# Editing a minibinder against the chaperone NapD

Target, NapD from Phyllobacteriaceae: MADERRYHHISSAVIAVMPGRLAEVADAIVAMGGPEIRAQENNRIVVVMEGESAGELGAQLTALGALDGVVAANMVFEHIEELEGSAP

Starting minibinder: SIRKFYRRIAELMAKAAAAEDVGSVEAVEREARDLLIEIVRSFRELRRKSGGRDPFLVRRYLEALELMAELMELIKVVKRERELAERARAQ

Every structure and effect below comes from computation, and none was measured.

## 1. Arg3 to Tyr, Ala17 to Asp, Ala18 to Gln

These edits to the binder's first helix sharply lowered predicted binding. Arg3 had rested on the target's His8 and Ile10 and paired with its Glu81, while Ala17 and Ala18 had met its Val76 and Val14. The variant had no reliable pose. Larger, polar groups may have suited those valines poorly, and the starting sequence remained the working design.

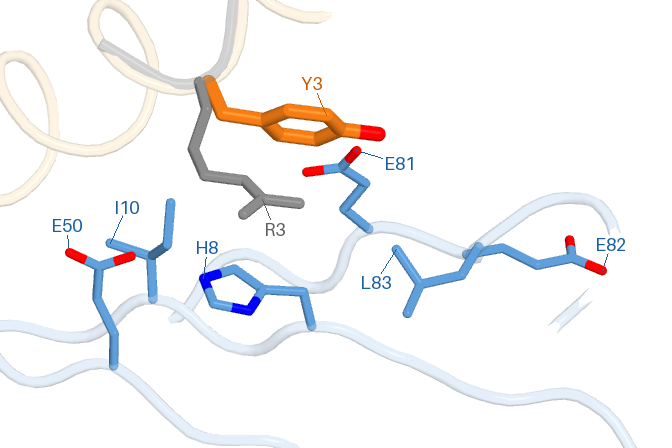
Arg3 to Tyr, overlaid on the earlier pose near the target's His8, Ile10 and Glu81, with the old side chain gray, the new one orange and target residues blue. Only one of the repeated predictions is pictured each time, with dashes for its possible hydrogen bonds; the description keeps to bonds found in a majority of the models.

## 2. Ala10 to Glu, Glu20 to His

The computed call on this pair was strongly unfavorable. Ala10 had lain against the target's Phe77, its backbone hydrogen-bonded to the target's Ser12. Glu20, in a binder loop, had touched the target's Asn42 and formed a salt bridge with its Arg44. No convincing complex emerged, perhaps because position 10 had little room for a charged side chain.

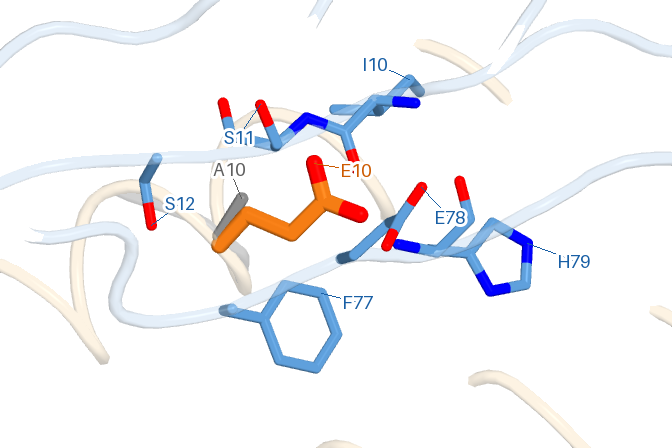
Ala10 to Glu, overlaid on the earlier pose near the target's Ser12 and Phe77.

## 3. Arg3 to Phe, Tyr6 to Lys, Arg7 to Trp

The short version for these edits: much worse predicted binding. The two arginines had covered the target's Ile10 and paired with its Glu81 and Glu50, and Tyr6 had leaned on its His79. Losing both salt bridges and that ring together may have been too much, though without a dependable pose the blame could not be divided.

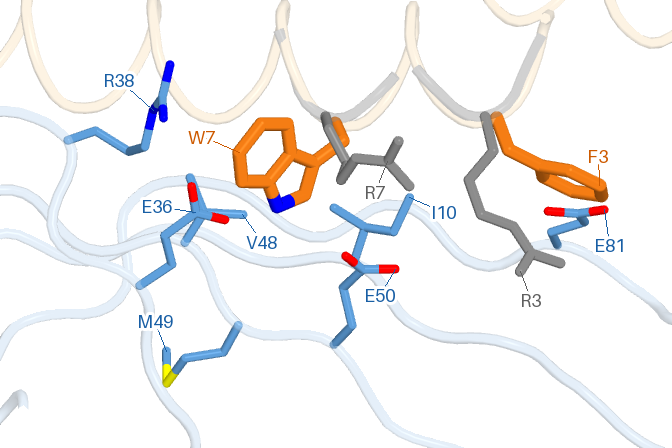
Arg3 to Phe and Arg7 to Trp, overlaid on the earlier pose near the target's Ile10, Glu50 and Glu81.

## 4. Ala10 to Lys, Glu11 to Asn, Ala14 to Ile

With these substitutions, modelled binding dropped steeply, and the binder could not be placed with confidence. Glu11 had formed a salt bridge with the target's Arg38, which neutral Asn cannot do. Ala14 had fitted against the target's Val46 and Val76, so enlarging it along with Ala10 plausibly held the helix off the target's strands.

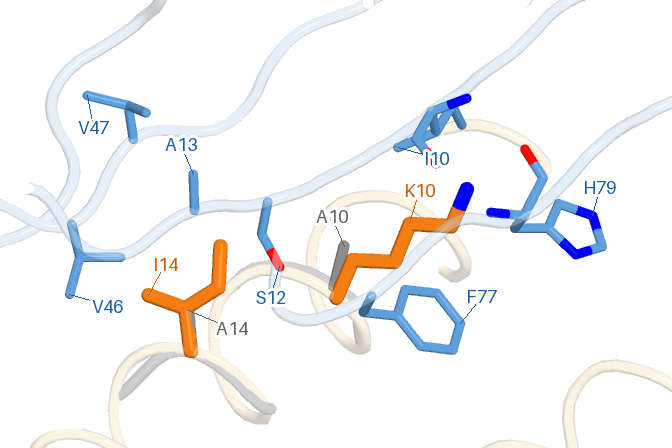
Ala14 to Ile and Ala10 to Lys, overlaid on the earlier pose near the target's Ser12, Val46 and Phe77.

## 5. Arg3 to Leu, Ala10 to Leu, Glu20 to His

The prediction for this variant was heavily unfavorable, again with no trustworthy pose. Acidic, basic and hydrophobic replacements for the binder's Ala10 had now all fared badly. That suggested a size limit beside the target's Ser12 and Phe77, although other edits accompanied each one.

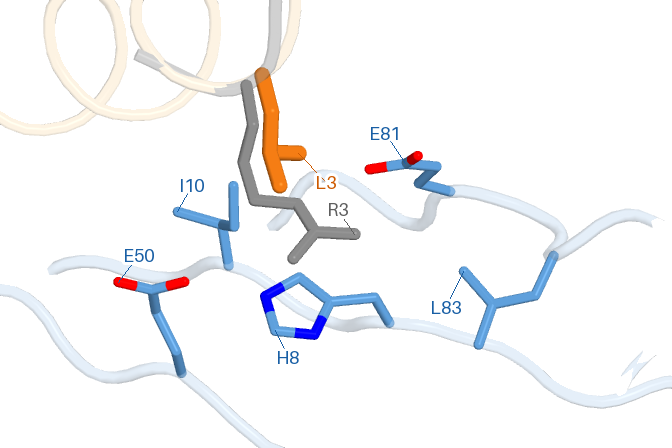
Arg3 to Leu, overlaid on the earlier pose near the target's His8, Ile10 and Glu81.

## 6. Arg7 to Ile, Ala17 to Thr

In brief, this pair was predicted to weaken binding. Ile7 still touched the target's Ile10 and Glu50 but could not form arginine's salt bridge, and Thr17 kept the contact with the target's Val76. The lost charge pair was a reasonable suspect, though both new residues are also beta-branched and less comfortable in a helix.

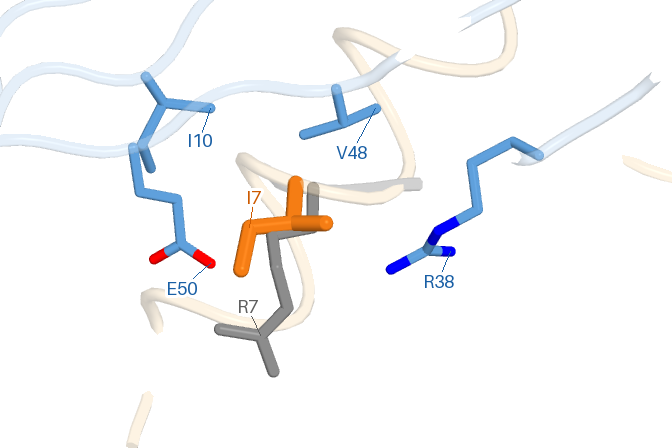
Arg7 to Ile beside the target's Ile10 and Glu50.

## 7. Arg3 to Asp, Ala18 to Val

Binding fell a long way with these edits, per the model. Asp3 put a negative charge near the target's Glu81, probably turning attraction into repulsion. Val18 reached the target's Arg44 as well as its Val14. Elsewhere, the binder's Leu67 picked up the target's His79, but its Lys15 lost the target's Ala39 and Val46, hinting that the helix had shifted.

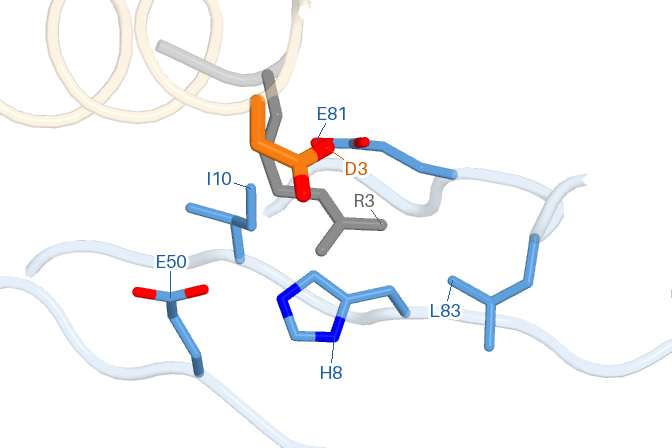
Arg3 to Asp beside the target's His8, Ile10 and Glu81.

## 8. Ala18 to Gly, Glu20 to Asp

The computed verdict on these smaller residues was unfavorable. Gly18 gained a backbone hydrogen bond to the target's Arg44 but gave up the packing on its Val14. Asp20 kept the salt bridge to that arginine while losing touch with the target's Asn42. Thinner packing, or glycine's tendency to loosen a helix, may have outweighed the new bond.

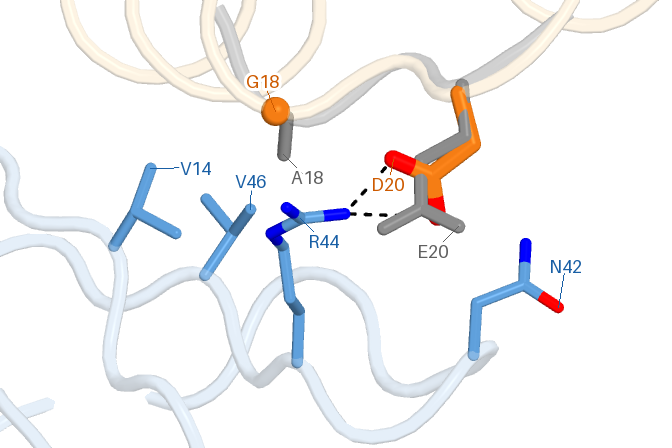
Ala18 to Gly and Glu20 to Asp near the target's Val14, Asn42 and Arg44.

## 9. Glu20 to Gln, Arg60 to Gln

The upshot for the two glutamines: about the same expected binding. Gln20 only grazed the target's Asn42 and Arg44, and in the binder's third helix Gln60 hydrogen-bonded to the target's Glu81, where Arg60 had packed. The salt bridge at position 20 therefore looked dispensable. The starting sequence was still the working design.

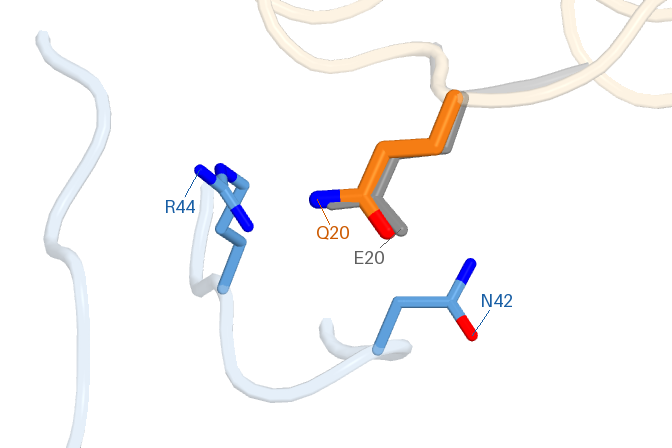
Glu20 to Gln beside the target's Asn42 and Arg44.

## 10. Tyr6 to Phe, Phe56 to Arg

Predicted binding rose with this pair, which became part of the working design. Phe6 lay on the target's His79 as Tyr6 had, and the binder's Glu63 gained a hydrogen bond to that histidine. Arg56 just brushed the target's Glu84, where Phe56 had packed, but a positive charge may have suited this acidic stretch. Neither edit could be credited alone.

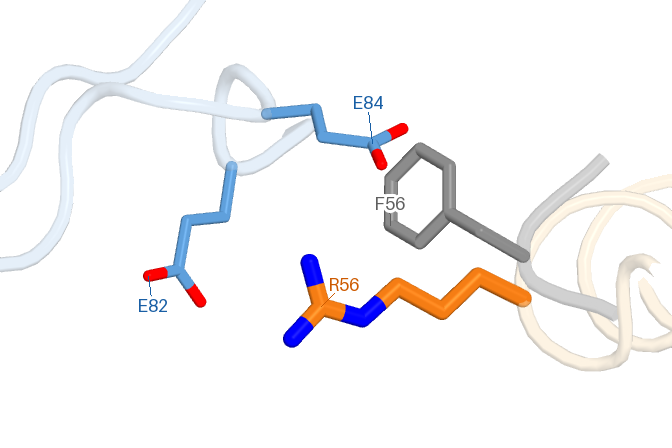
Phe56 to Arg near the target's Glu82 and Glu84.

## 11. Phe6 to Tyr, Ala14 to Met, Glu20 to Leu

This combination was predicted to be strongly unfavorable for binding and gave no credible pose. The binder had docked with Tyr6 before, and had coped without the charge at position 20. Suspicion thus fell mainly on Met14, a long side chain where a methyl group had met the target's Val46 and Val76.

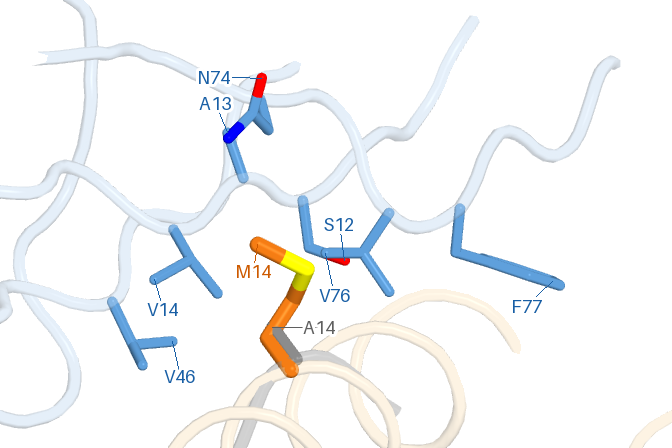
Ala14 to Met, overlaid on the earlier pose near the target's Val46 and Val76.

## 12. Ala14 to Phe, Arg60 to Gly

The short version here: the model predicted far weaker binding, with the pose left uncertain. Like Ile and Met, Phe probably overfilled position 14. Gly60 also removed the salt bridge that Arg60 made with the target's Glu81 in the working design, and may have destabilized the third helix.

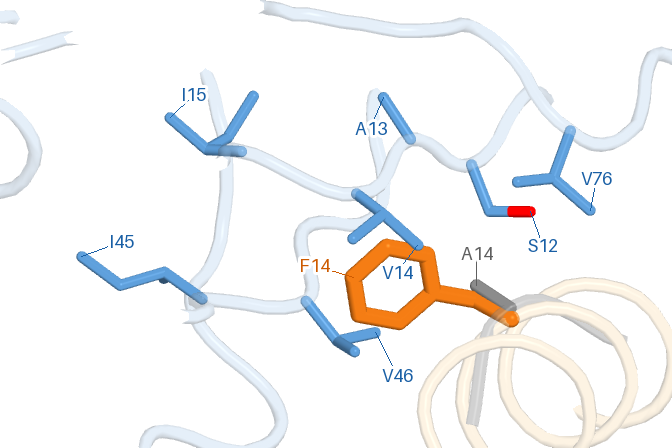
Ala14 to Phe, overlaid on the earlier pose near the target's Val14, Val46 and Val76.

## 13. Met13 to Phe, Glu20 to Gln, Arg60 to Gln

Modelled binding improved with these edits, and all three joined the working design. Phe13 took over methionine's contact with the target's Phe77, setting one aromatic ring against another. Gln20 and Gln60 gave up salt bridges with the target's Arg44 and Glu81 and kept only faint contact. Since that pair had been neutral in variant 9, Phe13 was the likeliest source of the gain, although the background had since changed.

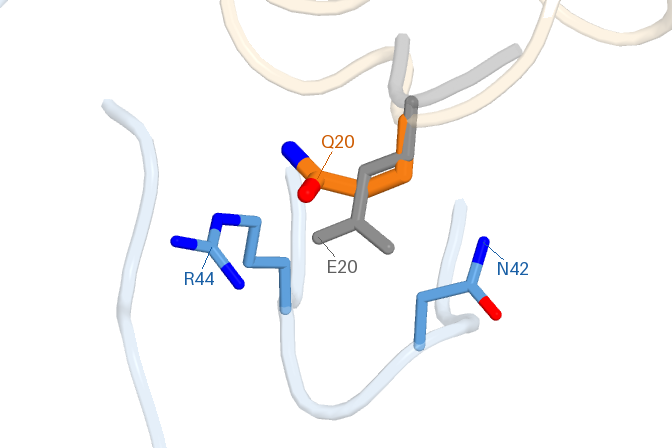
Glu20 to Gln beside the target's Asn42 and Arg44.

## 14. Gly52 to Asn, Leu67 to Gln

The computed call on this pair was neutral, and it was not kept. Binder position 52, in a loop, had no lasting target contact before or after. Gln67 packed on the target's Phe77 as leucine had, suggesting that this contact did not require a strictly hydrophobic residue.

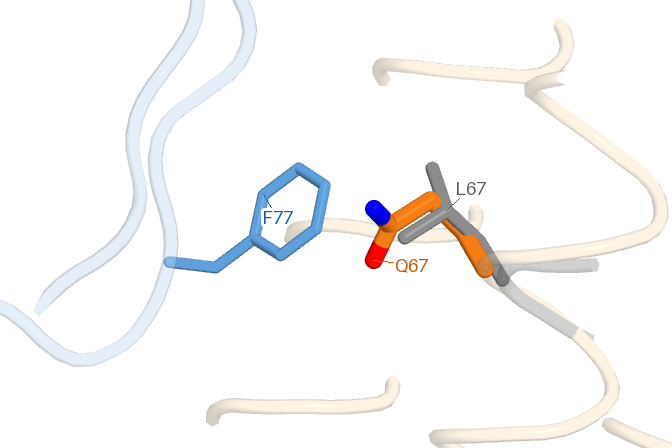
Leu67 to Gln beside the target's Phe77.

## 15. Arg3 to Met, Glu63 to Thr

Predicted binding held steady with these edits, and the working design stayed as it was. Met3 lost the salt bridge but packed on the target's His8, Ile10 and Glu81, while Thr63 lost the hydrogen bond to its His79. The binder's Phe6 and Gln60 gained contact with the target's Glu81, and its Leu67 with the target's His79. The added packing may have offset the lost polar bonds.

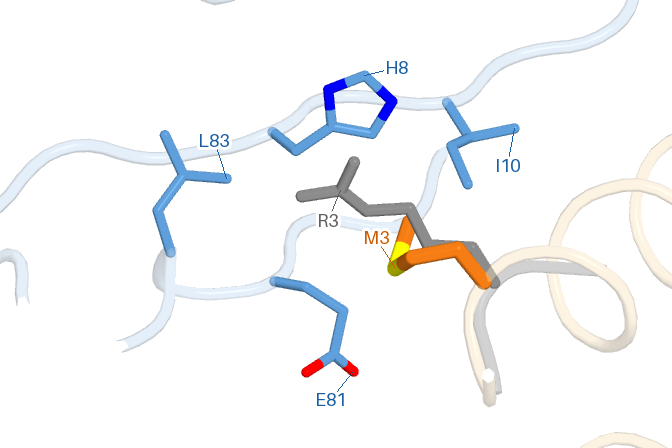
Arg3 to Met beside the target's His8, Ile10 and Glu81.

## 16. Arg3 to Met, Leu62 to Glu, Glu63 to Thr

In short, this variant left computed binding about the same, and it was not adopted. Met3 and Thr63 behaved as in variant 15. The only difference, the binder's Glu62, made no steady contact with the target, just as Leu62 had made none.

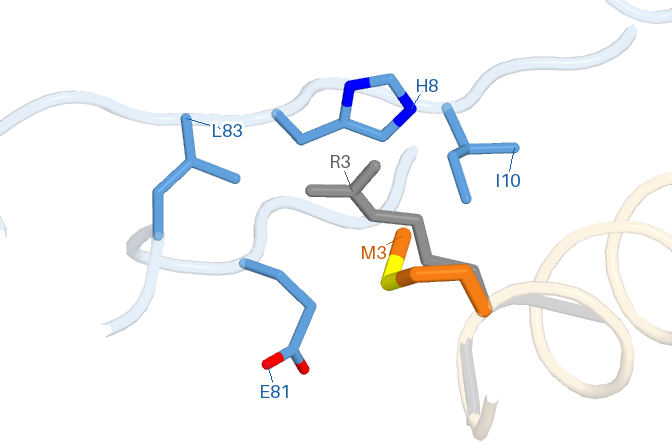
Arg3 to Met near the target's His8, Ile10, Glu81 and Leu83.

## The resulting design

The best design overall was variant 13: SIRKFFRRIAELFAKAAAAQDVGSVEAVEREARDLLIEIVRSFRELRRKSGGRDPRLVRQYLEALELMAELMELIKVVKRERELAERARAQ

It carried Tyr6 to Phe, Met13 to Phe, Glu20 to Gln, Phe56 to Arg and Arg60 to Gln. Its predicted binding was far better than the start's, with a confidently modelled interface. In this complex, Arg56 formed a salt bridge with the target's Glu81, hydrogen-bonded to the backbone of its Glu82 and packed on its Glu84.

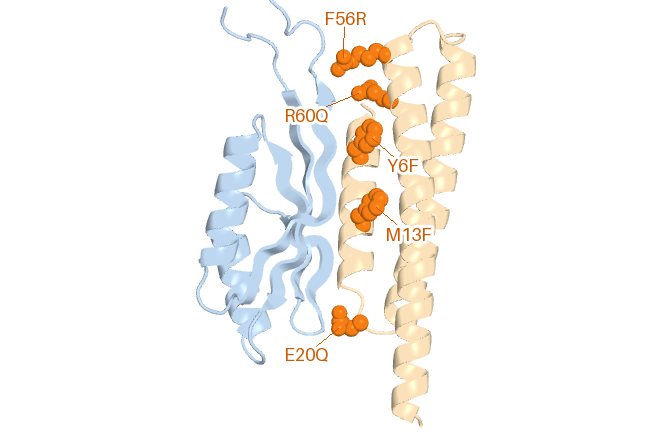
The final complex, with the target pale blue, the binder pale orange and side chains that differ from the start as orange spheres.

## What NapD wants from a binder

The predictions favored a helix lying close against the target's strands, with alanines at binder positions 10, 14, 17 and 18 facing the target's Ser12, Phe77, Val46, Val76 and Val14. Around that small-residue core, they favored Phe6 on the target's His79 and Phe13 on its Phe77, supported by the binder's Ile9 and Leu67.

They also favored complementary charges: binder Arg7 for the target's Glu50, Glu11 for its Arg38, and Arg3 and Arg56 for its Glu81. Met was tolerated at binder position 3, Thr at 63, and Gln at 20, 60 and 67.

The predictions argued against bulk at positions 10 and 14, an acid at position 3, and glycine at 18 or 60. Because the edits came in groups, these are inferences, with the repeated pattern at 10 and 14 the best supported.